User: How does a nanobody grip a surface where acidic and basic side chains sit among threonines, exposed backbone and scattered hydrophobic groups? The target is a Cytochrome C Planctomycete-type domain-containing protein from a Terriglobia bacterium.

Target: MRLALFLFAAPLFAKVNFVRDVKPILETYCVRCHGDERAMKHFRVDRKEWAMRRITPGNPDDSTLYLSAKTGFMPPGPEKIPPERLETLRRWIAEGARWPKNLQLRPAPR

Starting nanobody: DVQLVESGGGLVQPGGSLRLSCAYSGSTYRLLPVDWYRQAPGKERELVAGINAPNTNYADSTNYADSVKGRFTISRDSAKNTVYLQMNSLKPEDTAVYYCNAFFRKGDQLYRYWGQGTQVTVSS

A model of the two together, with the target as the first chain:
Amino acid sequence: MRLALFLFAAPLFAKVNFVRDVKPILETYCVRCHGDERAMKHFRVDRKEWAMRRITPGNPDDSTLYLSAKTGFMPPGPEKIPPERLETLRRWIAEGARWPKNLQLRPAPR
Amino acid sequence: DVQLVESGGGLVQPGGSLRLSCAYSGSTYRLLPVDWYRQAPGKERELVAGINAPNTNYADSTNYADSVKGRFTISRDSAKNTVYLQMNSLKPEDTAVYYCNAFFRKGDQLYRYWGQGTQVTVSS
């Protein structure tokens, strides 16, 4: 009985990968309204230097990008970010919000 | 309640300098990103400069509109609960009401507040 209770320690050694895991989320839900063509209120998420104004690396709870998505404030329409993708964004930010230099995002096809 | 109060505006000649201050209050709220916007008569409000939320483990991240890069500098003094906009080499086209806009967190709730604005006039 005692030994079986210790078998579910989940190893979280693999870090969230920006290109594989985060880029598709941002391109699907954010870049249409916060990209090159349309930057609502001059906020852009398609470039690192703009997105980092709304991201606090290491602290998802202080990152307005994540808070807006978590609360459903953004995106404003009926298409909300699914919970598993929200968790991916949270983990990415908690791990330091690594973003490859010179990588610009583009709107995903609908 | 959260309040944002801008100050430091005024009349200045072209080439002059001003420093705007955005003082914030509201001890139950955590400060997040702060932006400076400006609005000239008959124009839409536009972003001038921004600074990310305070983060003890990372340097501040700042960004600027292309029209002000190299002339304006945004900074924060957390001990004074104030964000600054240092404006150098001022031009007539910088004439506008300048607003600070800040995000705050209380628990899981995100709030966005505007100051009342401060007038900057650049004229010979």

Reply: It has to match charges locally and replace the hydrogen bonds that buried polar groups lose with water. Every structure and outcome here is predicted rather than measured. Numbering runs sequentially along each chain, without an antibody scheme.

User: The first round changes asparagine 55 to arginine in the binder's CDR2. The asparagine rests against target Thr56 and hydrogen bonds to the Pro57 backbone. Is this likely to harm binding?

Reply: Yes, it is predicted to, so the start remains the working design. The variant has no reliable placement, leaving the cause unclear.

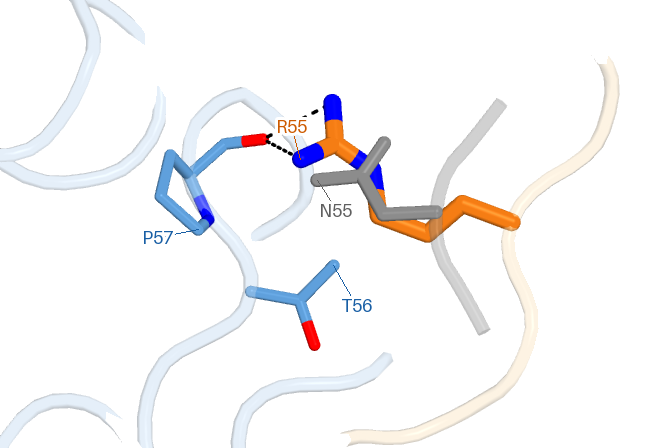
Asparagine 55 to arginine, with the old side chain gray, the new one orange, and target Thr56 and Pro57 blue. These views use one predicted model apiece and draw its polar contacts as dashes; a bond that most other predictions lack is treated as absent in the text.

User: In CDR3, Arg105 forms a salt bridge with target Asp62, bonds to the Asp61 backbone and touches Asp61 and Leu67. Does changing arginine 105 to tyrosine give a tighter hold?

Reply: Seemingly not; the predicted grip loosens, and no convincing pose emerges. A neutral ring probably cannot replace arginine beside these acidic residues.

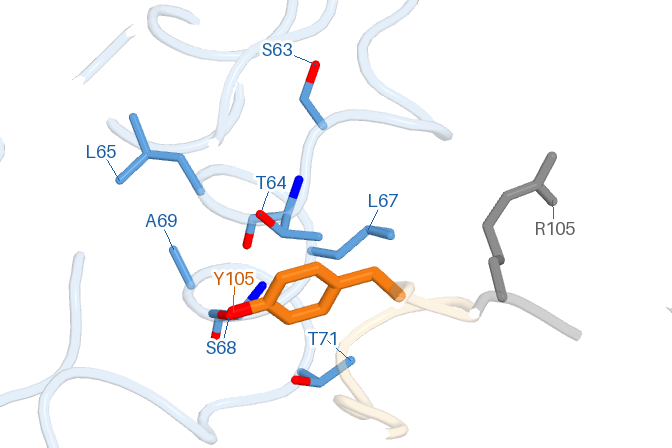
Arginine 105 to tyrosine, overlaid on the earlier pose near target Thr64, Leu67 and Ser68.

User: Next come proline 33 to asparagine in CDR1, with glycine 50 to valine and proline 54 to arginine in CDR2. Pro33 lies against target Arg54 and Thr64, while Gly50 grazes target Arg53 and Pro54 grazes Thr56. Could these weaken the interaction?

Reply: Unlikely; they are predicted to strengthen it, and all enter the working design. Asn33 hydrogen bonds to target Thr64 and the Arg53 backbone, Val50 meets Arg53, and binder Arg54 touches Thr56 and pairs with Asp62. Binder Asn55 loses its Thr56 contact. The added polar bonds plausibly help, though no mutation can be credited alone.

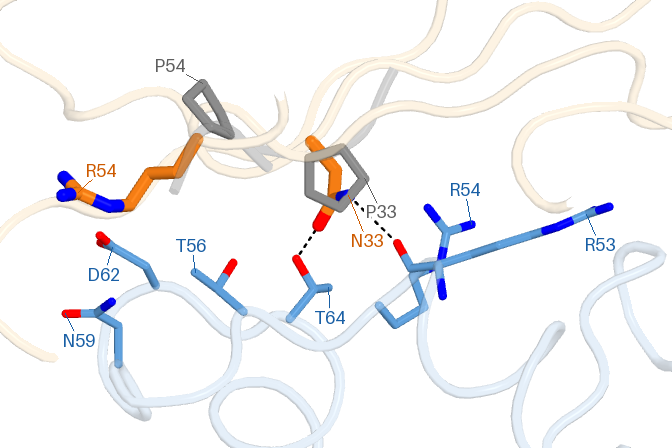
Proline 33 to asparagine and proline 54 to arginine, with target Arg53, Thr56, Asp62 and Thr64.

User: Leu32 in CDR1 leans on target Asp62. What does leucine 32 to phenylalanine do to the strength of the complex?

Reply: It weakens it greatly in the prediction, leaving no dependable pose. The rigid ring may be too bulky here.

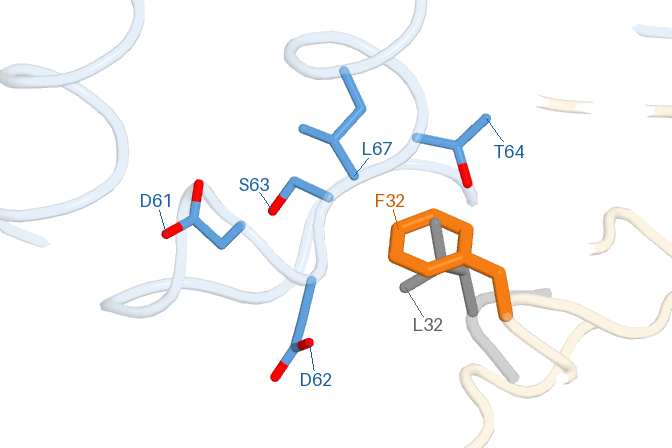
Leucine 32 to phenylalanine, near target Asp62, Thr64 and Leu67.

User: Binder Asn55 now has no steady contact. In which direction does asparagine 55 to arginine push binding in this setting?

Reply: Upward, by prediction, and it joins the working design. Arg55 bonds to the target's Met52 backbone and lies against Pro57. The same mutation hurt earlier, so the intervening changes probably altered how this loop sits.

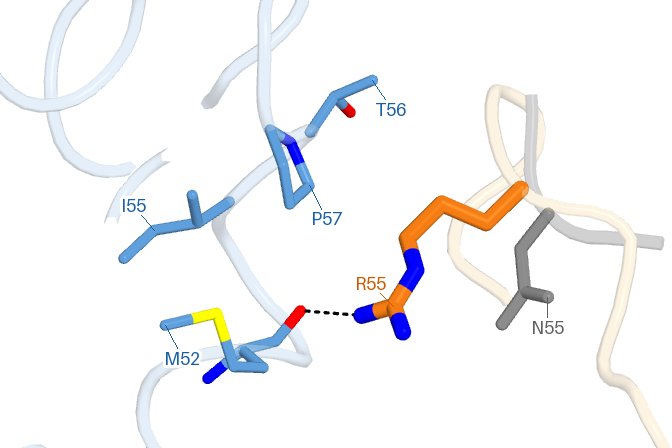
Asparagine 55 to arginine, with target Met52, Thr56 and Pro57.

User: Consider leucine 32 to isoleucine, arginine 54 to glycine and arginine 105 to leucine together. All the old residues contact target Asp62; binder Arg54 also touches Thr56, and Arg105 reaches Asp61 and Leu67. Is this likely to be harmful?

Reply: Yes, predicted binding falls. Ile32 shifts to target Leu67, Gly54 and Leu105 hardly reach the target, and binder Asn33 loses its hydrogen bonds. Withdrawing partners from Asp62 may outweigh new contacts elsewhere, but the individual effects cannot be separated.

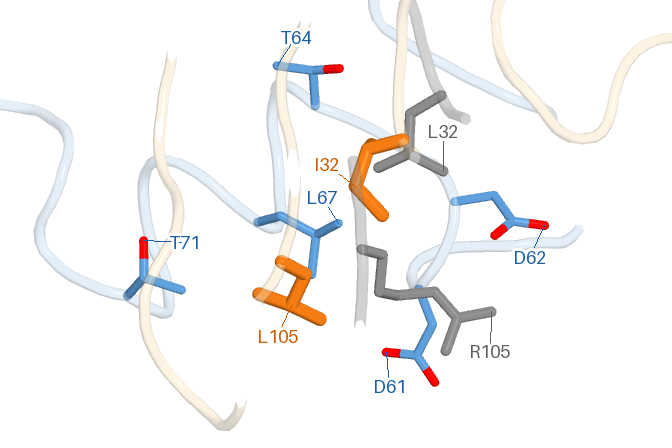
Leucine 32 to isoleucine and arginine 105 to leucine, with target Asp62, Leu67 and Thr71.

User: Gln109 in CDR3 has no lasting target contact. Does changing glutamine 109 to glutamate tighten the hold?

Reply: Seemingly not; the modelled grip loosens. Glu109 only brushes target Thr71, while binder Asp108 gains a salt bridge with Lys70. These contacts do not explain the decline.

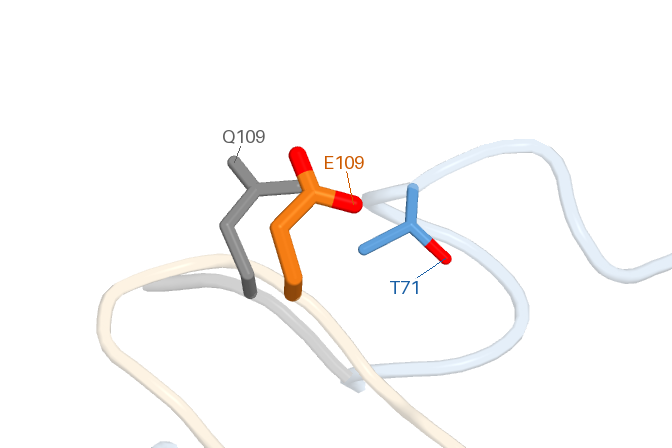
Glutamine 109 to glutamate, beside target Thr71.

User: Its neighbour Asp108 just skims target Lys70 and Thr71. Could aspartate 108 to glutamate weaken the interaction?

Reply: Unlikely; it is expected to stay similar, and Asp108 is retained. The longer glutamate forms a salt bridge with Lys70, perhaps too exposed to water to add much.

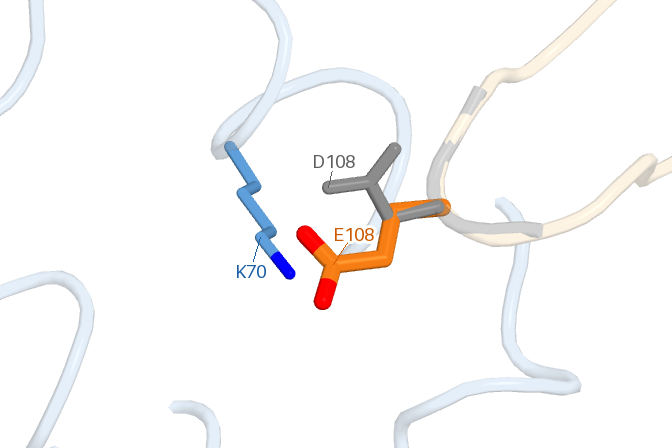
Aspartate 108 to glutamate, beside target Lys70.

User: Phe103 in CDR3 sits against target Thr64. What does phenylalanine 103 to lysine do to the complex?

Reply: It sharply weakens predicted binding, with no trustworthy pose. Lysine removes a broad nonpolar face and may bring positive charge too near target Arg54.

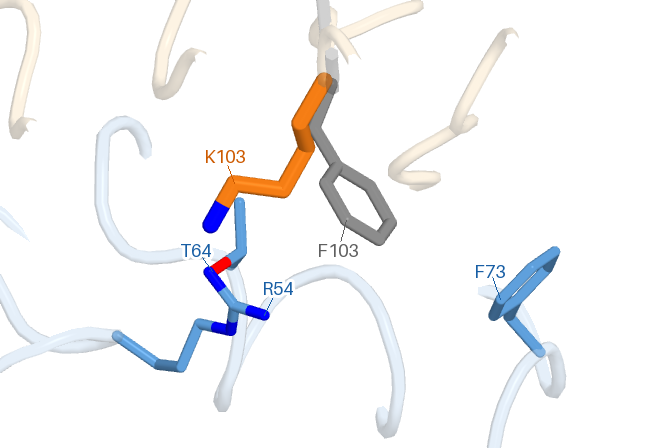
Phenylalanine 103 to lysine, overlaid on the earlier pose with target Arg54, Thr64 and Phe73.

User: With Arg55 in the binder, Leu32 still touches target Asp62. In which direction does leucine 32 to phenylalanine push binding now?

Reply: Steeply downward in the prediction, again without a settled pose. The repeat suggests a local problem with fitting the ring.

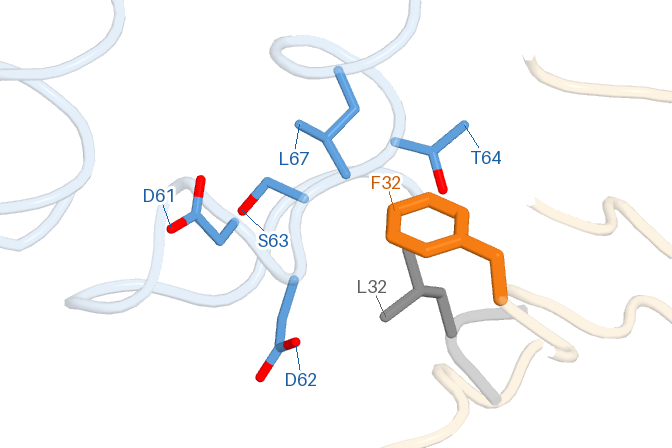
Leucine 32 to phenylalanine, with target Asp61, Asp62 and Thr64.

User: Binder Arg105 still engages target Asp61, Asp62 and Leu67. Is arginine 105 to threonine likely to be harmful?

Reply: Yes, it is computed to be. Thr105 makes no steady contact, although binder Arg30 picks up the Asp61 backbone and binder Arg54 pairs with Asp62. Like tyrosine and leucine, threonine lacks the long, positively charged arm this position seems to need.

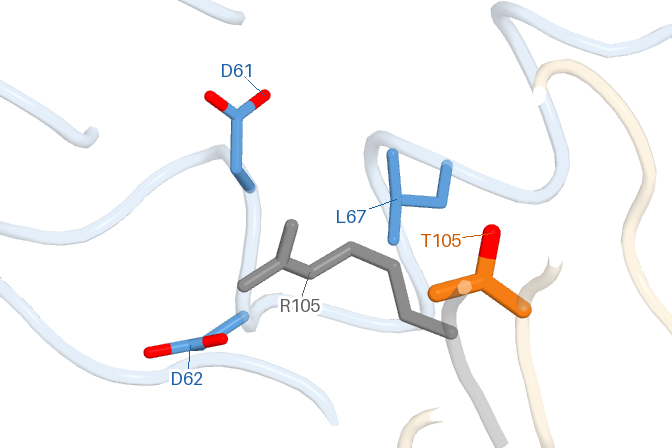
Arginine 105 to threonine, with target Asp61, Asp62 and Leu67.

User: Now take leucine 32 to isoleucine, aspartate 35 to serine and arginine 54 to phenylalanine. Leu32 touches target Asp62, Asp35 in CDR1 pairs with target Arg54, and the binder's own Arg54 lies against Thr56 and Asp62. Does this variant hold on more tightly?

Reply: Seemingly not; its predicted grip is far looser, with no credible placement. Losing the Asp35 salt bridge is a possible cause, but either other mutation could contribute.

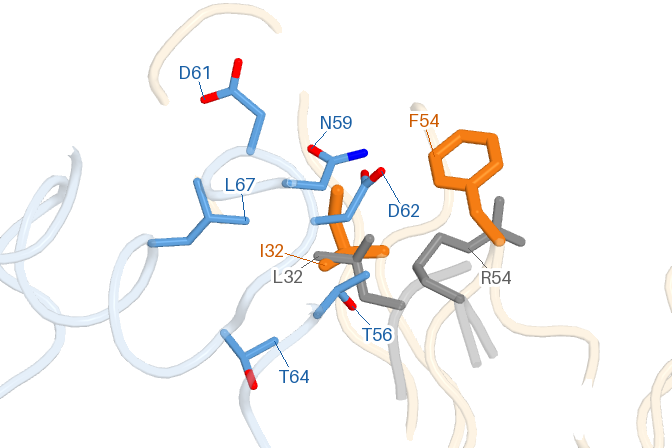
Leucine 32 to isoleucine and arginine 54 to phenylalanine, near target Thr56, Asp62 and Leu67.

User: Arg112 in CDR3 makes only glancing contact with target Phe73. Could arginine 112 to threonine weaken the interaction?

Reply: Unlikely; predicted binding stays similar, and the working design keeps arginine. Thr112 has no stable contact, but there was apparently little to lose.

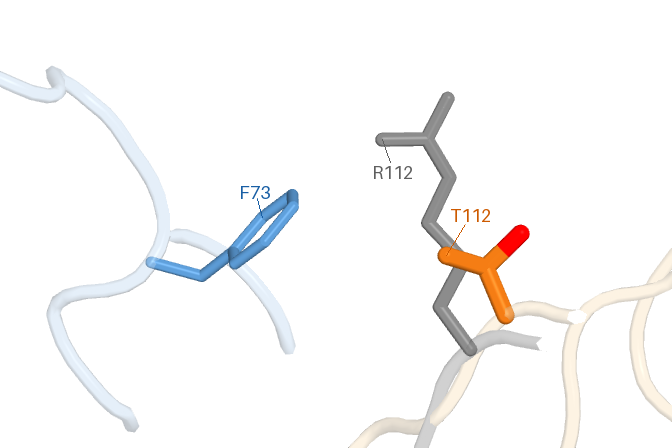
Arginine 112 to threonine, near target Phe73.

User: Binder Asn33 hydrogen bonds to target Thr64 and the Arg53 backbone. What does asparagine 33 to serine do to the complex?

Reply: It weakens it severely, by prediction. Ser33 scarcely reaches target Arg54 and Thr64, and those bonds disappear. Serine is polar but probably too short.

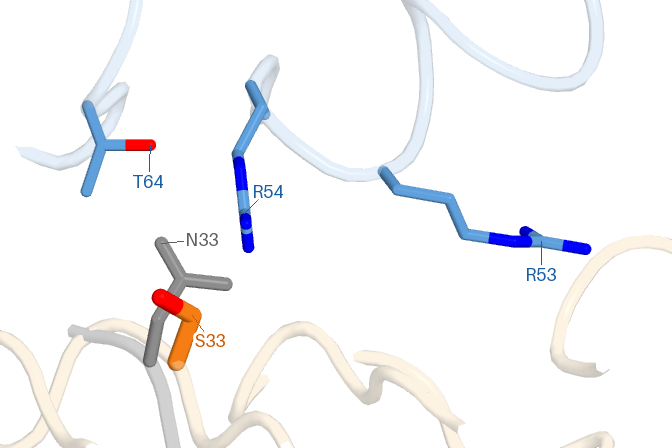
Asparagine 33 to serine, with target Arg53, Arg54 and Thr64.

User: This round combines asparagine 33 to glutamate, valine 50 to glycine and phenylalanine 103 to tyrosine. Asn33 has those same bonds, Val50 touches target Arg53, and Phe103 touches Thr64. Which way does binding move?

Reply: Downward, as modelled. Glu33 bonds to Thr64 and forms a salt bridge with target Arg54 but loses the Arg53 backbone. Gly50 gives up most of its contact, while Tyr103 stays on Thr64. Charged glutamate cannot donate a hydrogen bond as asparagine does, which may account for part of the loss.

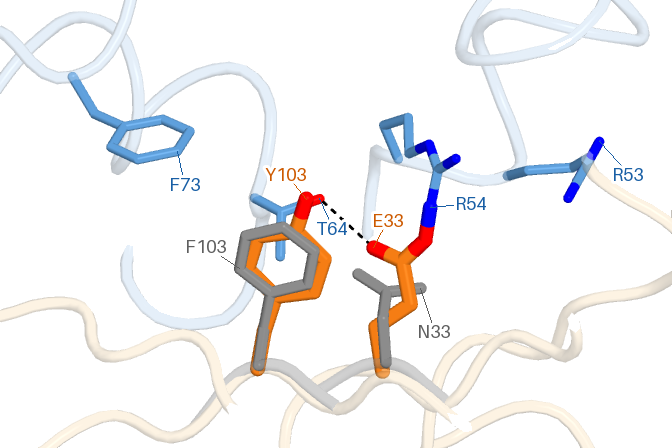
Asparagine 33 to glutamate and phenylalanine 103 to tyrosine, with target Arg53, Arg54, Thr64 and Phe73.

User: Binder Arg55 bonds to the target's Met52 backbone and touches Pro57. Is arginine 55 to leucine likely to be harmful?

Reply: No, it is predicted to be highly beneficial, and it enters the working design. Leu55 settles against target Thr56. In the framework, Glu44 gains a salt bridge with target Lys41, and Leu47 a backbone hydrogen bond with Met40. A compact hydrophobic side chain may suit the threonine's methyl group and let the whole binder seat better.

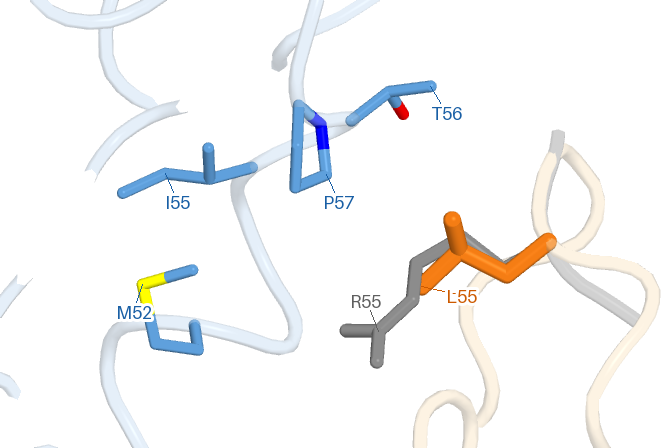
Arginine 55 to leucine, with target Met52, Thr56 and Pro57.

User: Binder Asn33 now rests on target Arg54 while keeping its hydrogen bonds. Does changing asparagine 33 to proline, the starting residue, tighten the hold?

Reply: Seemingly not; the computed grip loosens greatly. Pro33 touches Thr64 but cannot donate hydrogen bonds, and binder Leu47 and Val50 lose target Met40 and Phe43, respectively. As with serine, this suggests that asparagine's amide anchors the interface.

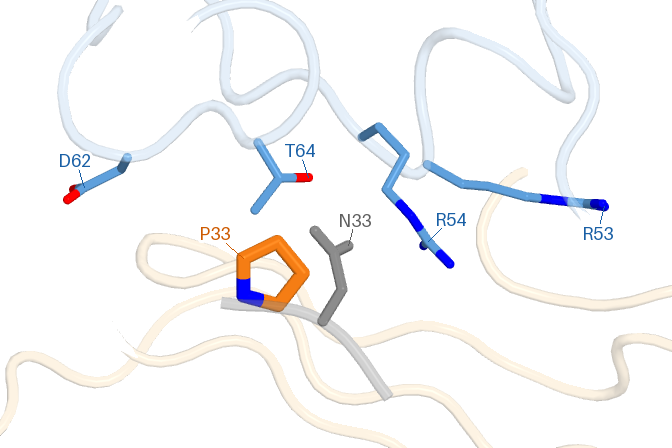
Asparagine 33 to proline, with target Arg53, Arg54 and Thr64.

User: Arg30 in CDR1 lies against target Asp62 in a salt bridge. Could arginine 30 to methionine weaken the interaction?

Reply: Unlikely; it is predicted to stay similar, and Arg30 remains. Met30 only grazes Asp62, and binder Asn63 gains contact with Glu49. The bridge may be dispensable because binder Arg105 already pairs with Asp62.

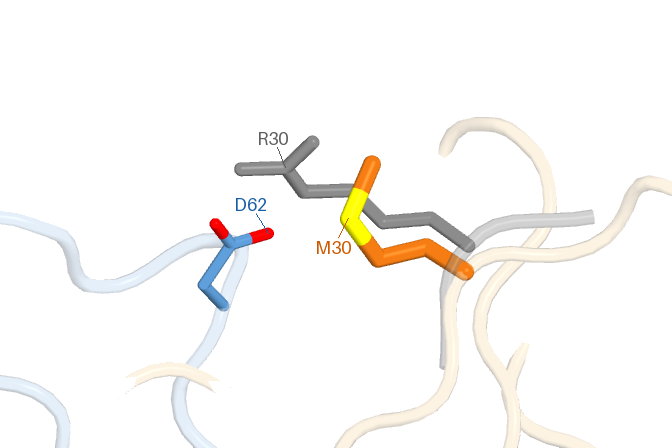
Arginine 30 to methionine, beside target Asp62.

User: Which design comes out best overall?

Reply: The one carrying proline 33 to asparagine, glycine 50 to valine, proline 54 to arginine and asparagine 55 to leucine. It is predicted to bind far better than the start, with a confidently modelled interface.

Final nanobody: DVQLVESGGGLVQPGGSLRLSCAYSGSTYRLLNVDWYRQAPGKERELVAVINARLTNYADSTNYADSVKGRFTISRDSAKNTVYLQMNSLKPEDTAVYYCNAFFRKGDQLYRYWGQGTQVTVSS

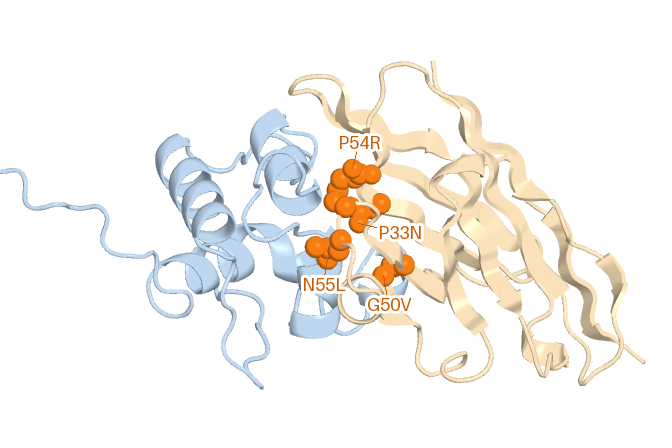
The final complex, with the target pale blue, the binder pale orange and side chains that differ from the start as orange spheres.

User: What does this target want from a binder?

Reply: The predictions favor asparagine at binder position 33, linking target Thr64 and the Arg53 backbone, and arginine at 105, engaging Asp61 and Asp62. They also favor nonpolar packing, with phenylalanine at 103 on Thr64, leucine at 55 on Thr56 and leucine at 32 beside Asp62. Binder Asp35, Val50 and Arg54 make plausible supporting contacts, though none is changed alone. Framework Tyr37, Glu44 and Leu47 extend the interface across target Met40 to Phe43.

They disfavor phenylalanine at 32, serine or proline at 33, lysine at 103, neutral replacements at 105 and glutamate at 109, while arginine at 55 depends on its surroundings. Adding a salt bridge at 108 or removing one at 30 changes predicted binding little, so a charge pair alone is a poor guide to what this surface rewards.